The starting design is an antibody Fv directed at the TrkA C-terminal domain-containing protein from Dinoroseobacter.

Target sequence: MTLPETFPAGKVSGLDLPRDTRPVARIRDGVEALADPETELCPGDCLLLAGTPDALETAAKALKDA

Starting design: VH: QVQLQESGPGLVKPSETLSLTCTVSGGSIKRGVRFWGWIRQPPGKGLEWIGSIYGISTTFYNPSLKSRVTISVDTSKNQFSLKMNSMTAADTAVYYCARLSTVINPETGGVTSTYFEYWGQGTLVTVSS VL: QSALTQPPSVSGAPGQRVAISCTGSSAQIGDDNPVHWYQQLPRTAPKLLIYGNKERASGVPDRFSGSQSGTSASLVITGLQPEDEADYFCQSYDDNTDAEVFGTGTKVTVL

This is the structural model for those sequences.
């Protein structure tokens, strides 16, 4: 899931995600990093999420609409 | 620090629609993807979650109220709103807006829950003929 | 029933310990349903005290503590102060109804 241009840069720990989701990895320019609480997220990063199908759909819709 | 303020009419006639607005200051609804919510409390009674909005359009409603509730965001005014149709005397309550936050299990990194971190001061809505 | 159950009232003298229980179904309180606690002083909005079972919100004194076991949670106030006289509510998520649920509320009286 690619973070939109309007996404404020910040740490994974500052990201609100739906119940039953888990941030797994950030992919930036083809480089994968773990999505630890201190990992920085910027617009254009790809965020890999795990979770239930309904929770993932909720997260994807909200991030896409942002 | 984020601050929230409810606004809207204090008196609503039975069968009419309640419309409340929450103005957010010290933070941006447009910036980031956050949970914003509405809670009510009848005088002298407990708290009831009405619904929440995640980001600008994804809504979650209390099943007992879902058929008559709409929550929306106006990013240009940094506001979110509650509409509740078909008001009755049982809907007389203090209405609060709030910003929710998530709980993460530190061992798995998974989101387990949400809680109400910042609350508005509340506005009394009376339903009376 | 969707509400979490709390005792209607508890009381204690200044300096004493009081405990407030919060009980629910296995869909409401458990390993994946942490409990949060709010204080509501008279004629004011609720204020967050404890989140995630045991984490104190910013500015909350350490005489407030929370715990969760099985389908029950507990808020403990030690060194009870006159300003602790308030209503206290627990809150969790109900997996069966997909709703945020609050407890019935407990009035703490300081004697």
């Amino acid at each position: 899931m690619t973070l939109p241009e309007t996404f404020p840069a910040g740490k994974v720990s500052g990201l609100d995600l739906p119940r039953d989701t888990r941030p797994v990895a950030r992919i930036r320019d083809g480089v994968e990093a773990l999505a630890d609480p201190e990992t920085e997220l910027c617009p254009g990063d790809c965020l890999l999420l795990a979770g239930t199908p309904d929770a993932l759909e909720t997260a994807a819709k909200a991030l896409k609409d942002a | 620090q984020v601050q929230l303020q409810e606004s809207g009419p204090g008196l609503v006639k039975p069968s009419e629609t309640l419309s409340l607005t929450c103005t957010v200051s010290g933070g941006s609804i447009k910036r980031g993807v956050r949970f914003w919510g509405w809670i009510r409390q009848p005088p002298g009674k407990g708290l009831e979650w009405i619904g929440s909005i995640y980001g600008i359009s994804t809504t979650f409603y209390n099943p007992s109220l879902k058929s008559r509730v709409t929550i929306s965001v106006d990013t240009s005014k940094n506001q979110f709103s509650l509409k509740m149709n078909s008001m009755t005397a049982a809907d007389t309550a203090v209405y609060y807006c709030a910003r929710l936050s998530t709980v993460i299990n530190p061992e798995t990194g998974g989101v387990t829950s949400t809680y109400f971190e910042y609350w508005g001061q509340g506005t009394l809505v009376t339903v009376s003929s | 029933q969707s509400a979490l159950t709390q005792p209607p009232s508890v009381s204690g003298a200044p300096g004493q310990r009081v405990a407030i229980s919060c009980t629910g179904s296995s869909a409401q309180i458990g390993d994946d349903n942490p409990v949060h606690w709010y204080q509501q002083l008279p004629r004011t909005a609720p204020k967050l005290l404890i989140y995630g079972n045991k984490e104190r919100a910013s500015g909350v004194p350490d005489r407030f503590s929370g715990s969760q076991s099985g389908t029950s949670a507990s808020l403990v106030i030690t060194g009870l102060q006159p300003e602790d006289e308030a209503d206290y509510f627990c809150q969790s998520y109900d997996d069966n109804t997909d709703a945020e649920v609050f407890g019935t509320g407990t009035k703490v009286t300081v004697l």

All structures and outcomes here are computed predictions, untested by experiment. HC and LC mark the antibody's heavy and light chains, each numbered sequentially; residues without either label belong to the target.

The Fv sits across a target loop, the strand that follows it and a helix. CDR-H1 meets the loop at Asp16 and Leu17, CDR-H2 reaches the helix from Thr58 to Asp65, and CDR-H3 pairs backbone to backbone with the strand at Asp20 and Thr21. The LC contacts Arg19. Each variant is built on, and compared with, the best design so far, called the current lead.

## HC T112Q

In CDR-H3, the backbone of HC Thr112 hydrogen-bonds to Arg19. With T112Q, the model suggests, the binder may well bind the target less avidly. The variant cannot be placed with confidence, so the cause is uncertain; a short, branched side chain may help shape the loop.

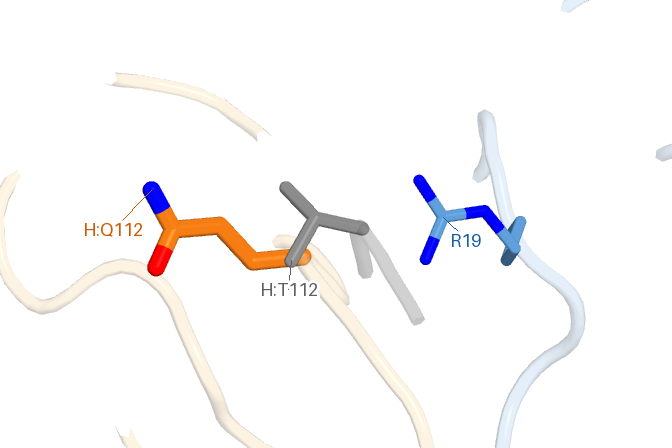
HC T112Q beside Arg19, with the old side chain gray, the new one orange and target residues blue. In every panel, a dashed line is a polar contact in that particular model; the text counts only contacts that most of the models share.

## HC F35D

HC Phe35, in CDR-H1, packs against Asp16 and Leu17. Introducing F35D is predicted to lower binding, and no reliable pose emerges. Aspartate probably gives up the ring's packing while bringing a negative charge near Asp16.

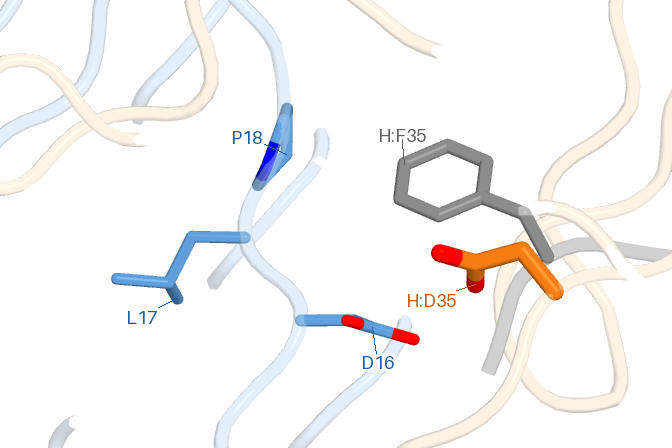
HC F35D, overlaid on the earlier design's pose, near Asp16, Leu17 and Pro18.

## HC G110V

HC Gly110, in CDR-H3, only grazes Thr21 and Arg22. Once it becomes valine, the binder is expected to bind more tightly. HC Val110 rests against Asp20 and Arg22, apparently covering strand surface that glycine leaves open. This variant becomes the current lead.

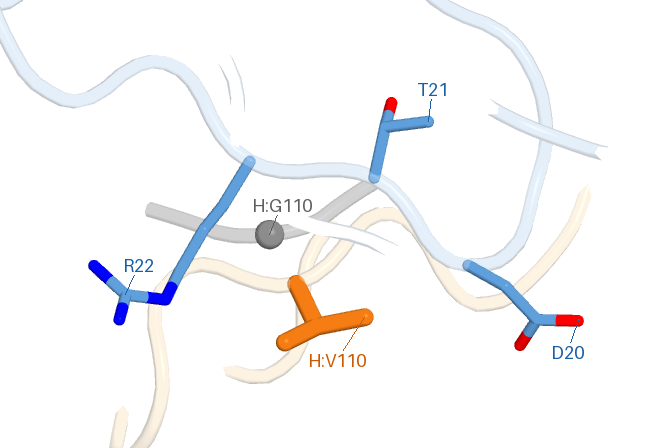
HC G110V with Asp20, Thr21 and Arg22.

## HC S113D

HC Ser113, in CDR-H3, has marginal contact with Arg19. With S113D, predicted binding stays much as before. The aspartate remains peripheral and forms no salt bridge. Hydrogen bonds appear elsewhere, to Thr6, Asp16 and Arg22, without evident benefit, and the edit is not kept.

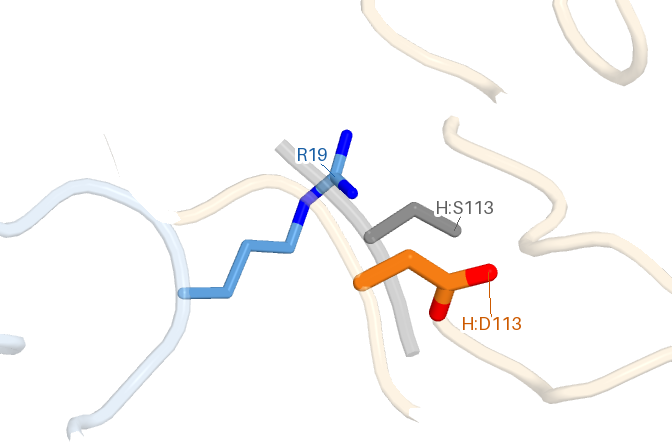
HC S113D beside Arg19.

## HC R34F, L100Y and G109A

HC Arg34, in CDR-H1, forms a salt bridge with Asp16 and a hydrogen bond to the Gly14 backbone. In CDR-H3, HC Leu100 lightly brushes Asp16, and HC Gly109 skims Thr21 through Pro23. Introducing all three edits is predicted to lower binding sharply, leaving no dependable pose. Losing the arginine's charge is a plausible cause, but the edits' effects cannot be separated.

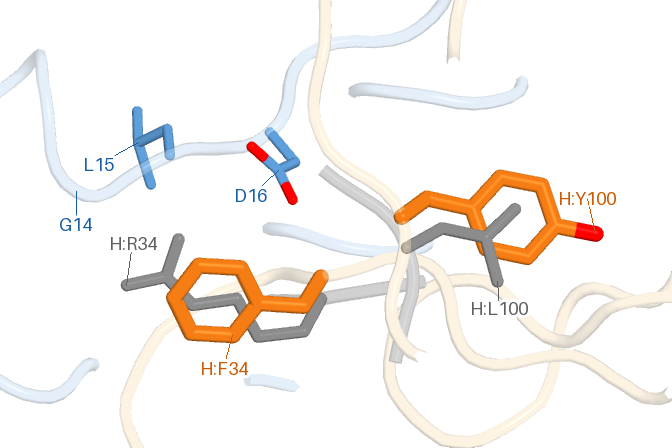
HC R34F and L100Y with Gly14, Leu15 and Asp16.

## HC Y54E

HC Tyr54, in CDR-H2, spans loop and helix, hydrogen-bonding to the Asp16 backbone and packing against Pro18, Thr58 and Ala62. Once glutamate takes its place, the binder is expected to bind far more loosely. The model finds no convincing placement. A flexible, charged side chain probably suits this largely nonpolar patch poorly.

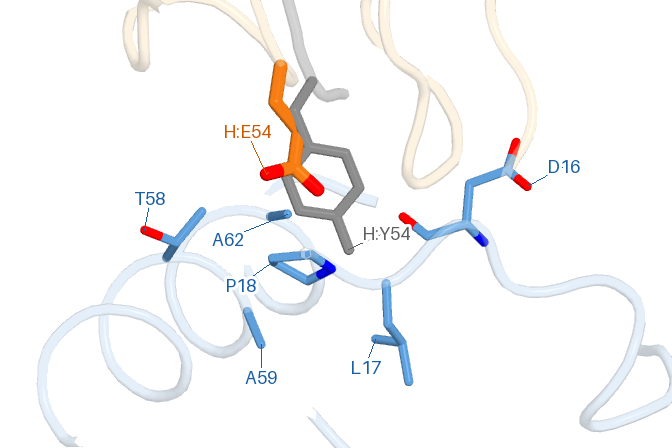
HC Y54E amid Asp16, Leu17, Pro18, Thr58, Ala59 and Ala62.

## HC V111T

HC Val111, in CDR-H3, lies against Leu17, Pro18 and Arg19 and pairs its backbone with Asp20 and Thr21. With V111T, the binder may well bind more avidly, according to the prediction. Threonine keeps these contacts, while a hydrogen bond from HC Ser57 to Lys61 disappears. The contacts do not explain the gain, though a hydroxyl on a valine-like shape may suit the nearby polar backbone. The variant becomes the current lead.

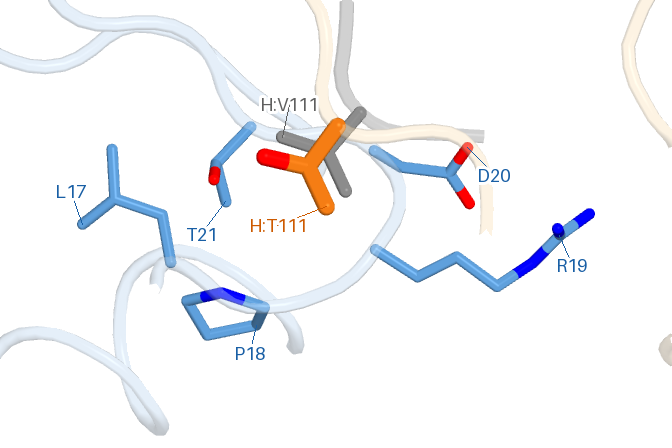
HC V111T along the stretch from Leu17 to Thr21.

## HC Y54W

This edit returns to HC Tyr54, the link between the Asp16 loop and the helix. Introducing Y54W is predicted to lower binding greatly. Tryptophan retains the bond to the Asp16 backbone and packs against Asp16, Leu17, Pro18, Ala59 and Ala62, but leaves Thr58. New hydrogen bonds also form from HC Val33 and HC Thr111. These contacts do not account for the loss; together with Y54E, the result suggests a site fitted to tyrosine's particular size and shape.

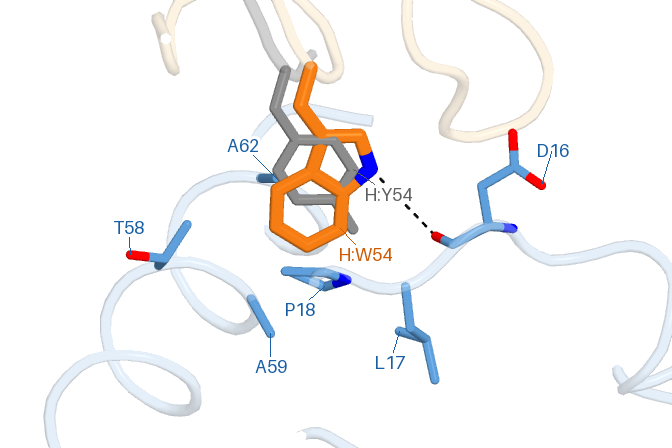
HC Y54W amid Asp16, Leu17, Pro18, Thr58, Ala59 and Ala62.

## HC F60W

HC Phe60, in CDR-H2, scarcely reaches Thr58. Once it becomes tryptophan, the binder is expected to bind about as before. Both HC Trp60 and HC Thr58 now pack against the target's Thr58, but contact at this edge seems to matter little. The current lead stands.

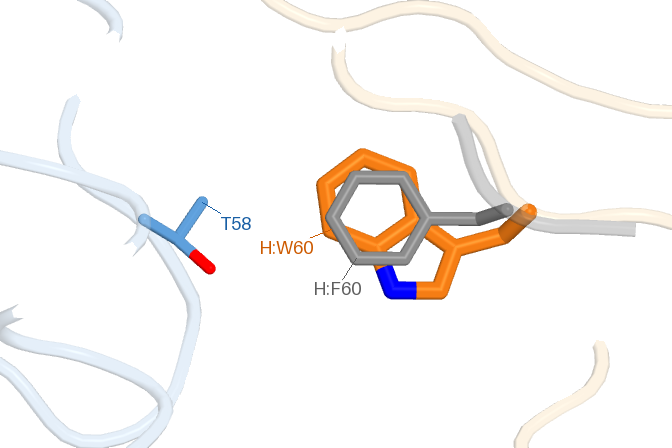
HC F60W beside the target's Thr58.

## HC T108Y

HC Thr108, in CDR-H3, makes only glancing contact with Arg22. With T108Y, the model indicates, the binder may well bind less avidly. A hydrogen bond to Arg22 appears, but it uses the binder's backbone, and the ring finds nothing to pack against. The bulk may disturb the loop.

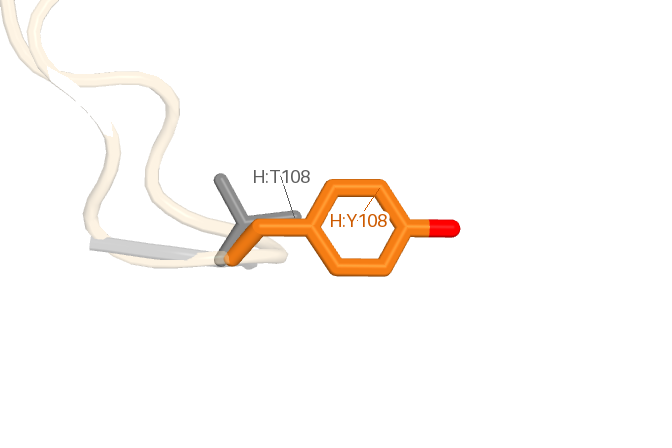
HC T108Y, with no target residue near enough to draw.

## HC V33A, V110F and S113G

In the current lead, HC Val33 of CDR-H1 contacts Ala62 and Ala66, HC Val110 rests on Asp20 and Arg22, and HC Ser113 just brushes Arg19. Introducing these edits together is predicted to raise binding. HC Ala33 keeps only Ala62, HC Phe110 extends its packing to Thr21, and HC Gly113 remains peripheral. The HC Thr108 backbone now bonds to Arg22, and HC Thr111 to the Leu17 backbone. Broader coverage of the strand may help, although no single edit can be credited. All three pass into the current lead.

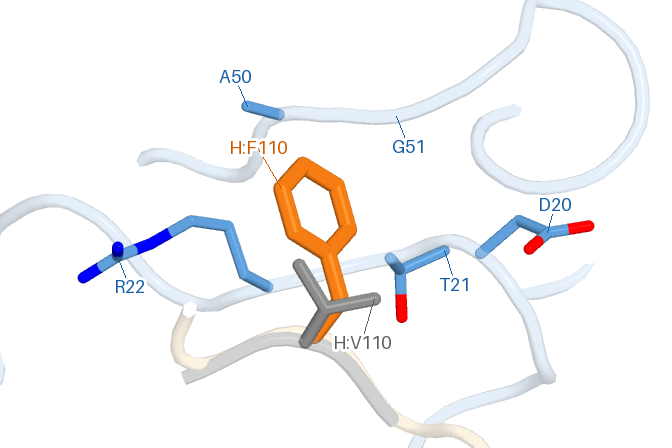
HC V110F with Asp20, Thr21, Arg22, Ala50 and Gly51.

## HC F35Y

HC Phe35 still sits against Asp16 and Leu17. Once it becomes tyrosine, the binder is expected to bind essentially as before. HC Tyr35 packs on Asp16 alone. Set beside F35D, this suggests that an aromatic ring matters more than its exact contacts. Phenylalanine stays.

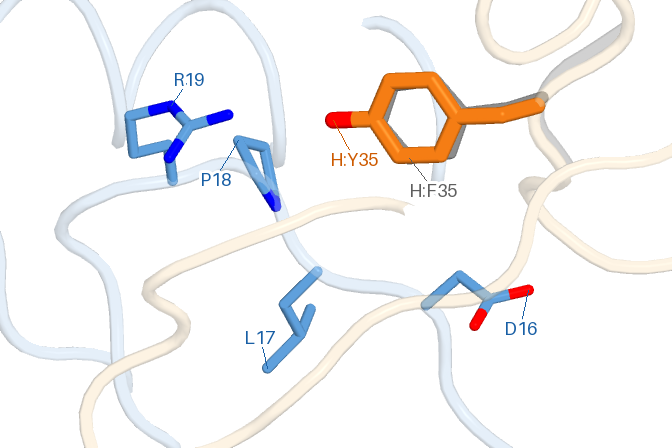
HC F35Y near Asp16, Leu17, Pro18 and Arg19.

## HC T108M

HC Thr108 now hydrogen-bonds to Arg22 through its backbone. With T108M, the binder is predicted to bind less avidly. That bond survives, but the one from HC Thr111 to the Leu17 backbone is lost. As with tyrosine, a larger side chain adds no packing and may unsettle CDR-H3.

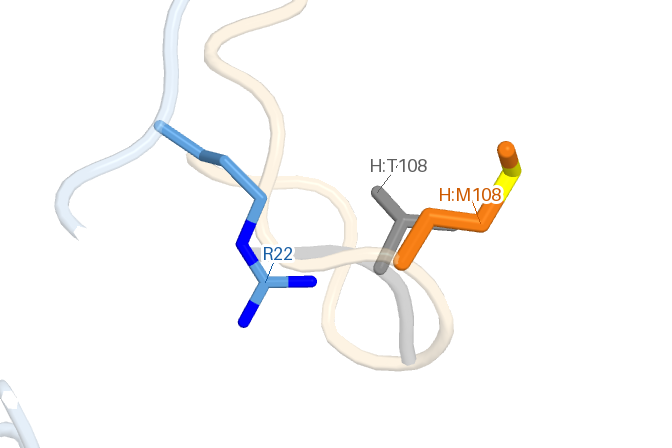
HC T108M beside Arg22.

## HC R31K

HC Arg31, in CDR-H1, hydrogen-bonds to the Thr6 backbone and leans on Pro8. Introducing R31K is expected to leave binding roughly intact. Lysine keeps the Pro8 contact without the hydrogen bond, which therefore seems dispensable. The current lead is unchanged.

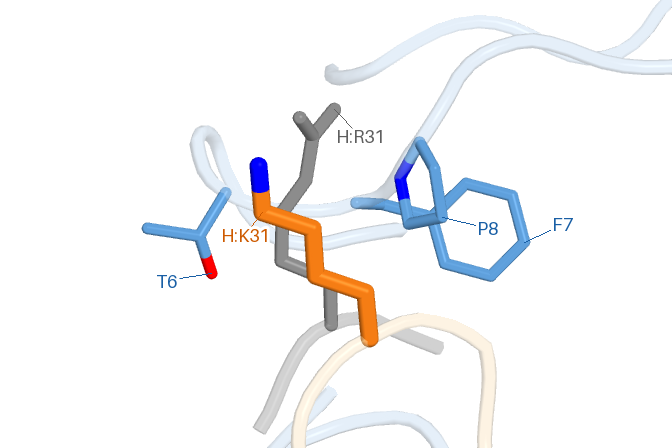
HC R31K with Thr6, Phe7 and Pro8.

## HC F60M

HC Phe60 remains at the fringe, just reaching Thr58. Once methionine replaces it, the binder is predicted to bind much as before. HC Met60 makes no lasting target contact. Since neither more contact nor less changes the outcome, this position probably contributes little, and the edit is not kept.

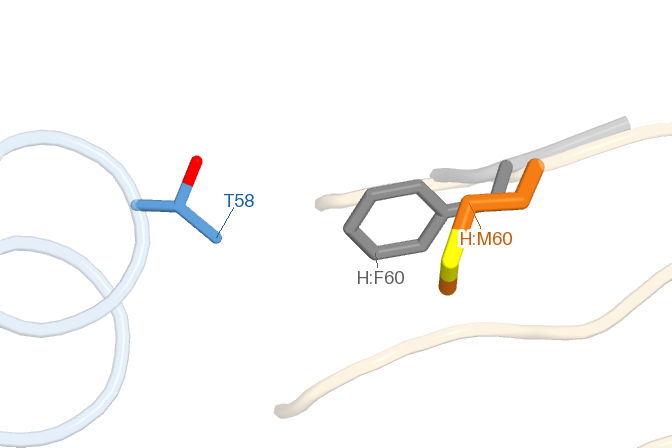
HC F60M near the target's Thr58.

## The resulting design

The best design carries HC V33A, G110F, V111T and S113G. It is predicted to bind far better than the starting design, and its interface is modelled with confidence.

Final design: VH: QVQLQESGPGLVKPSETLSLTCTVSGGSIKRGARFWGWIRQPPGKGLEWIGSIYGISTTFYNPSLKSRVTISVDTSKNQFSLKMNSMTAADTAVYYCARLSTVINPETGFTTGTYFEYWGQGTLVTVSS VL: QSALTQPPSVSGAPGQRVAISCTGSSAQIGDDNPVHWYQQLPRTAPKLLIYGNKERASGVPDRFSGSQSGTSASLVITGLQPEDEADYFCQSYDDNTDAEVFGTGTKVTVL

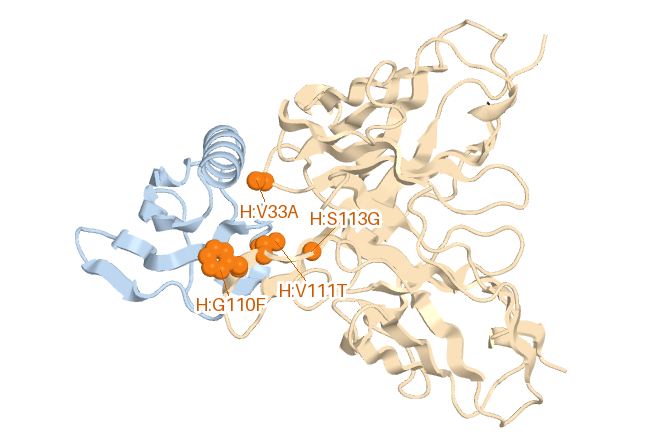
The whole final complex, with the target pale blue, the binder pale orange and side chains that differ from the start as orange spheres.

## What the target wants

The predictions favor a binder centered on the stretch from Asp16 to Arg22. Around Asp16, they favor tyrosine at HC 54 to span loop and helix, and an aromatic ring at HC 35. HC Arg34 supplies a complementary charge, though it is never tested alone. Along the strand, they favor threonine at HC 111 with its backbone pairing intact, and a hydrophobic side chain at HC 110: valine improves on glycine, and phenylalanine features in the best combination. Arg19 is held in the final model by HC Thr114, LC Tyr93 and a salt bridge from LC Glu100, all untested by edits.

The predictions disfavor acidic replacements at HC 35 and 54, tryptophan at HC 54, and larger side chains in place of the threonines at HC 108 and 112. HC 31, 60 and 113 tolerate the edits tried. Throughout, added contacts alone are a poor guide to predicted binding.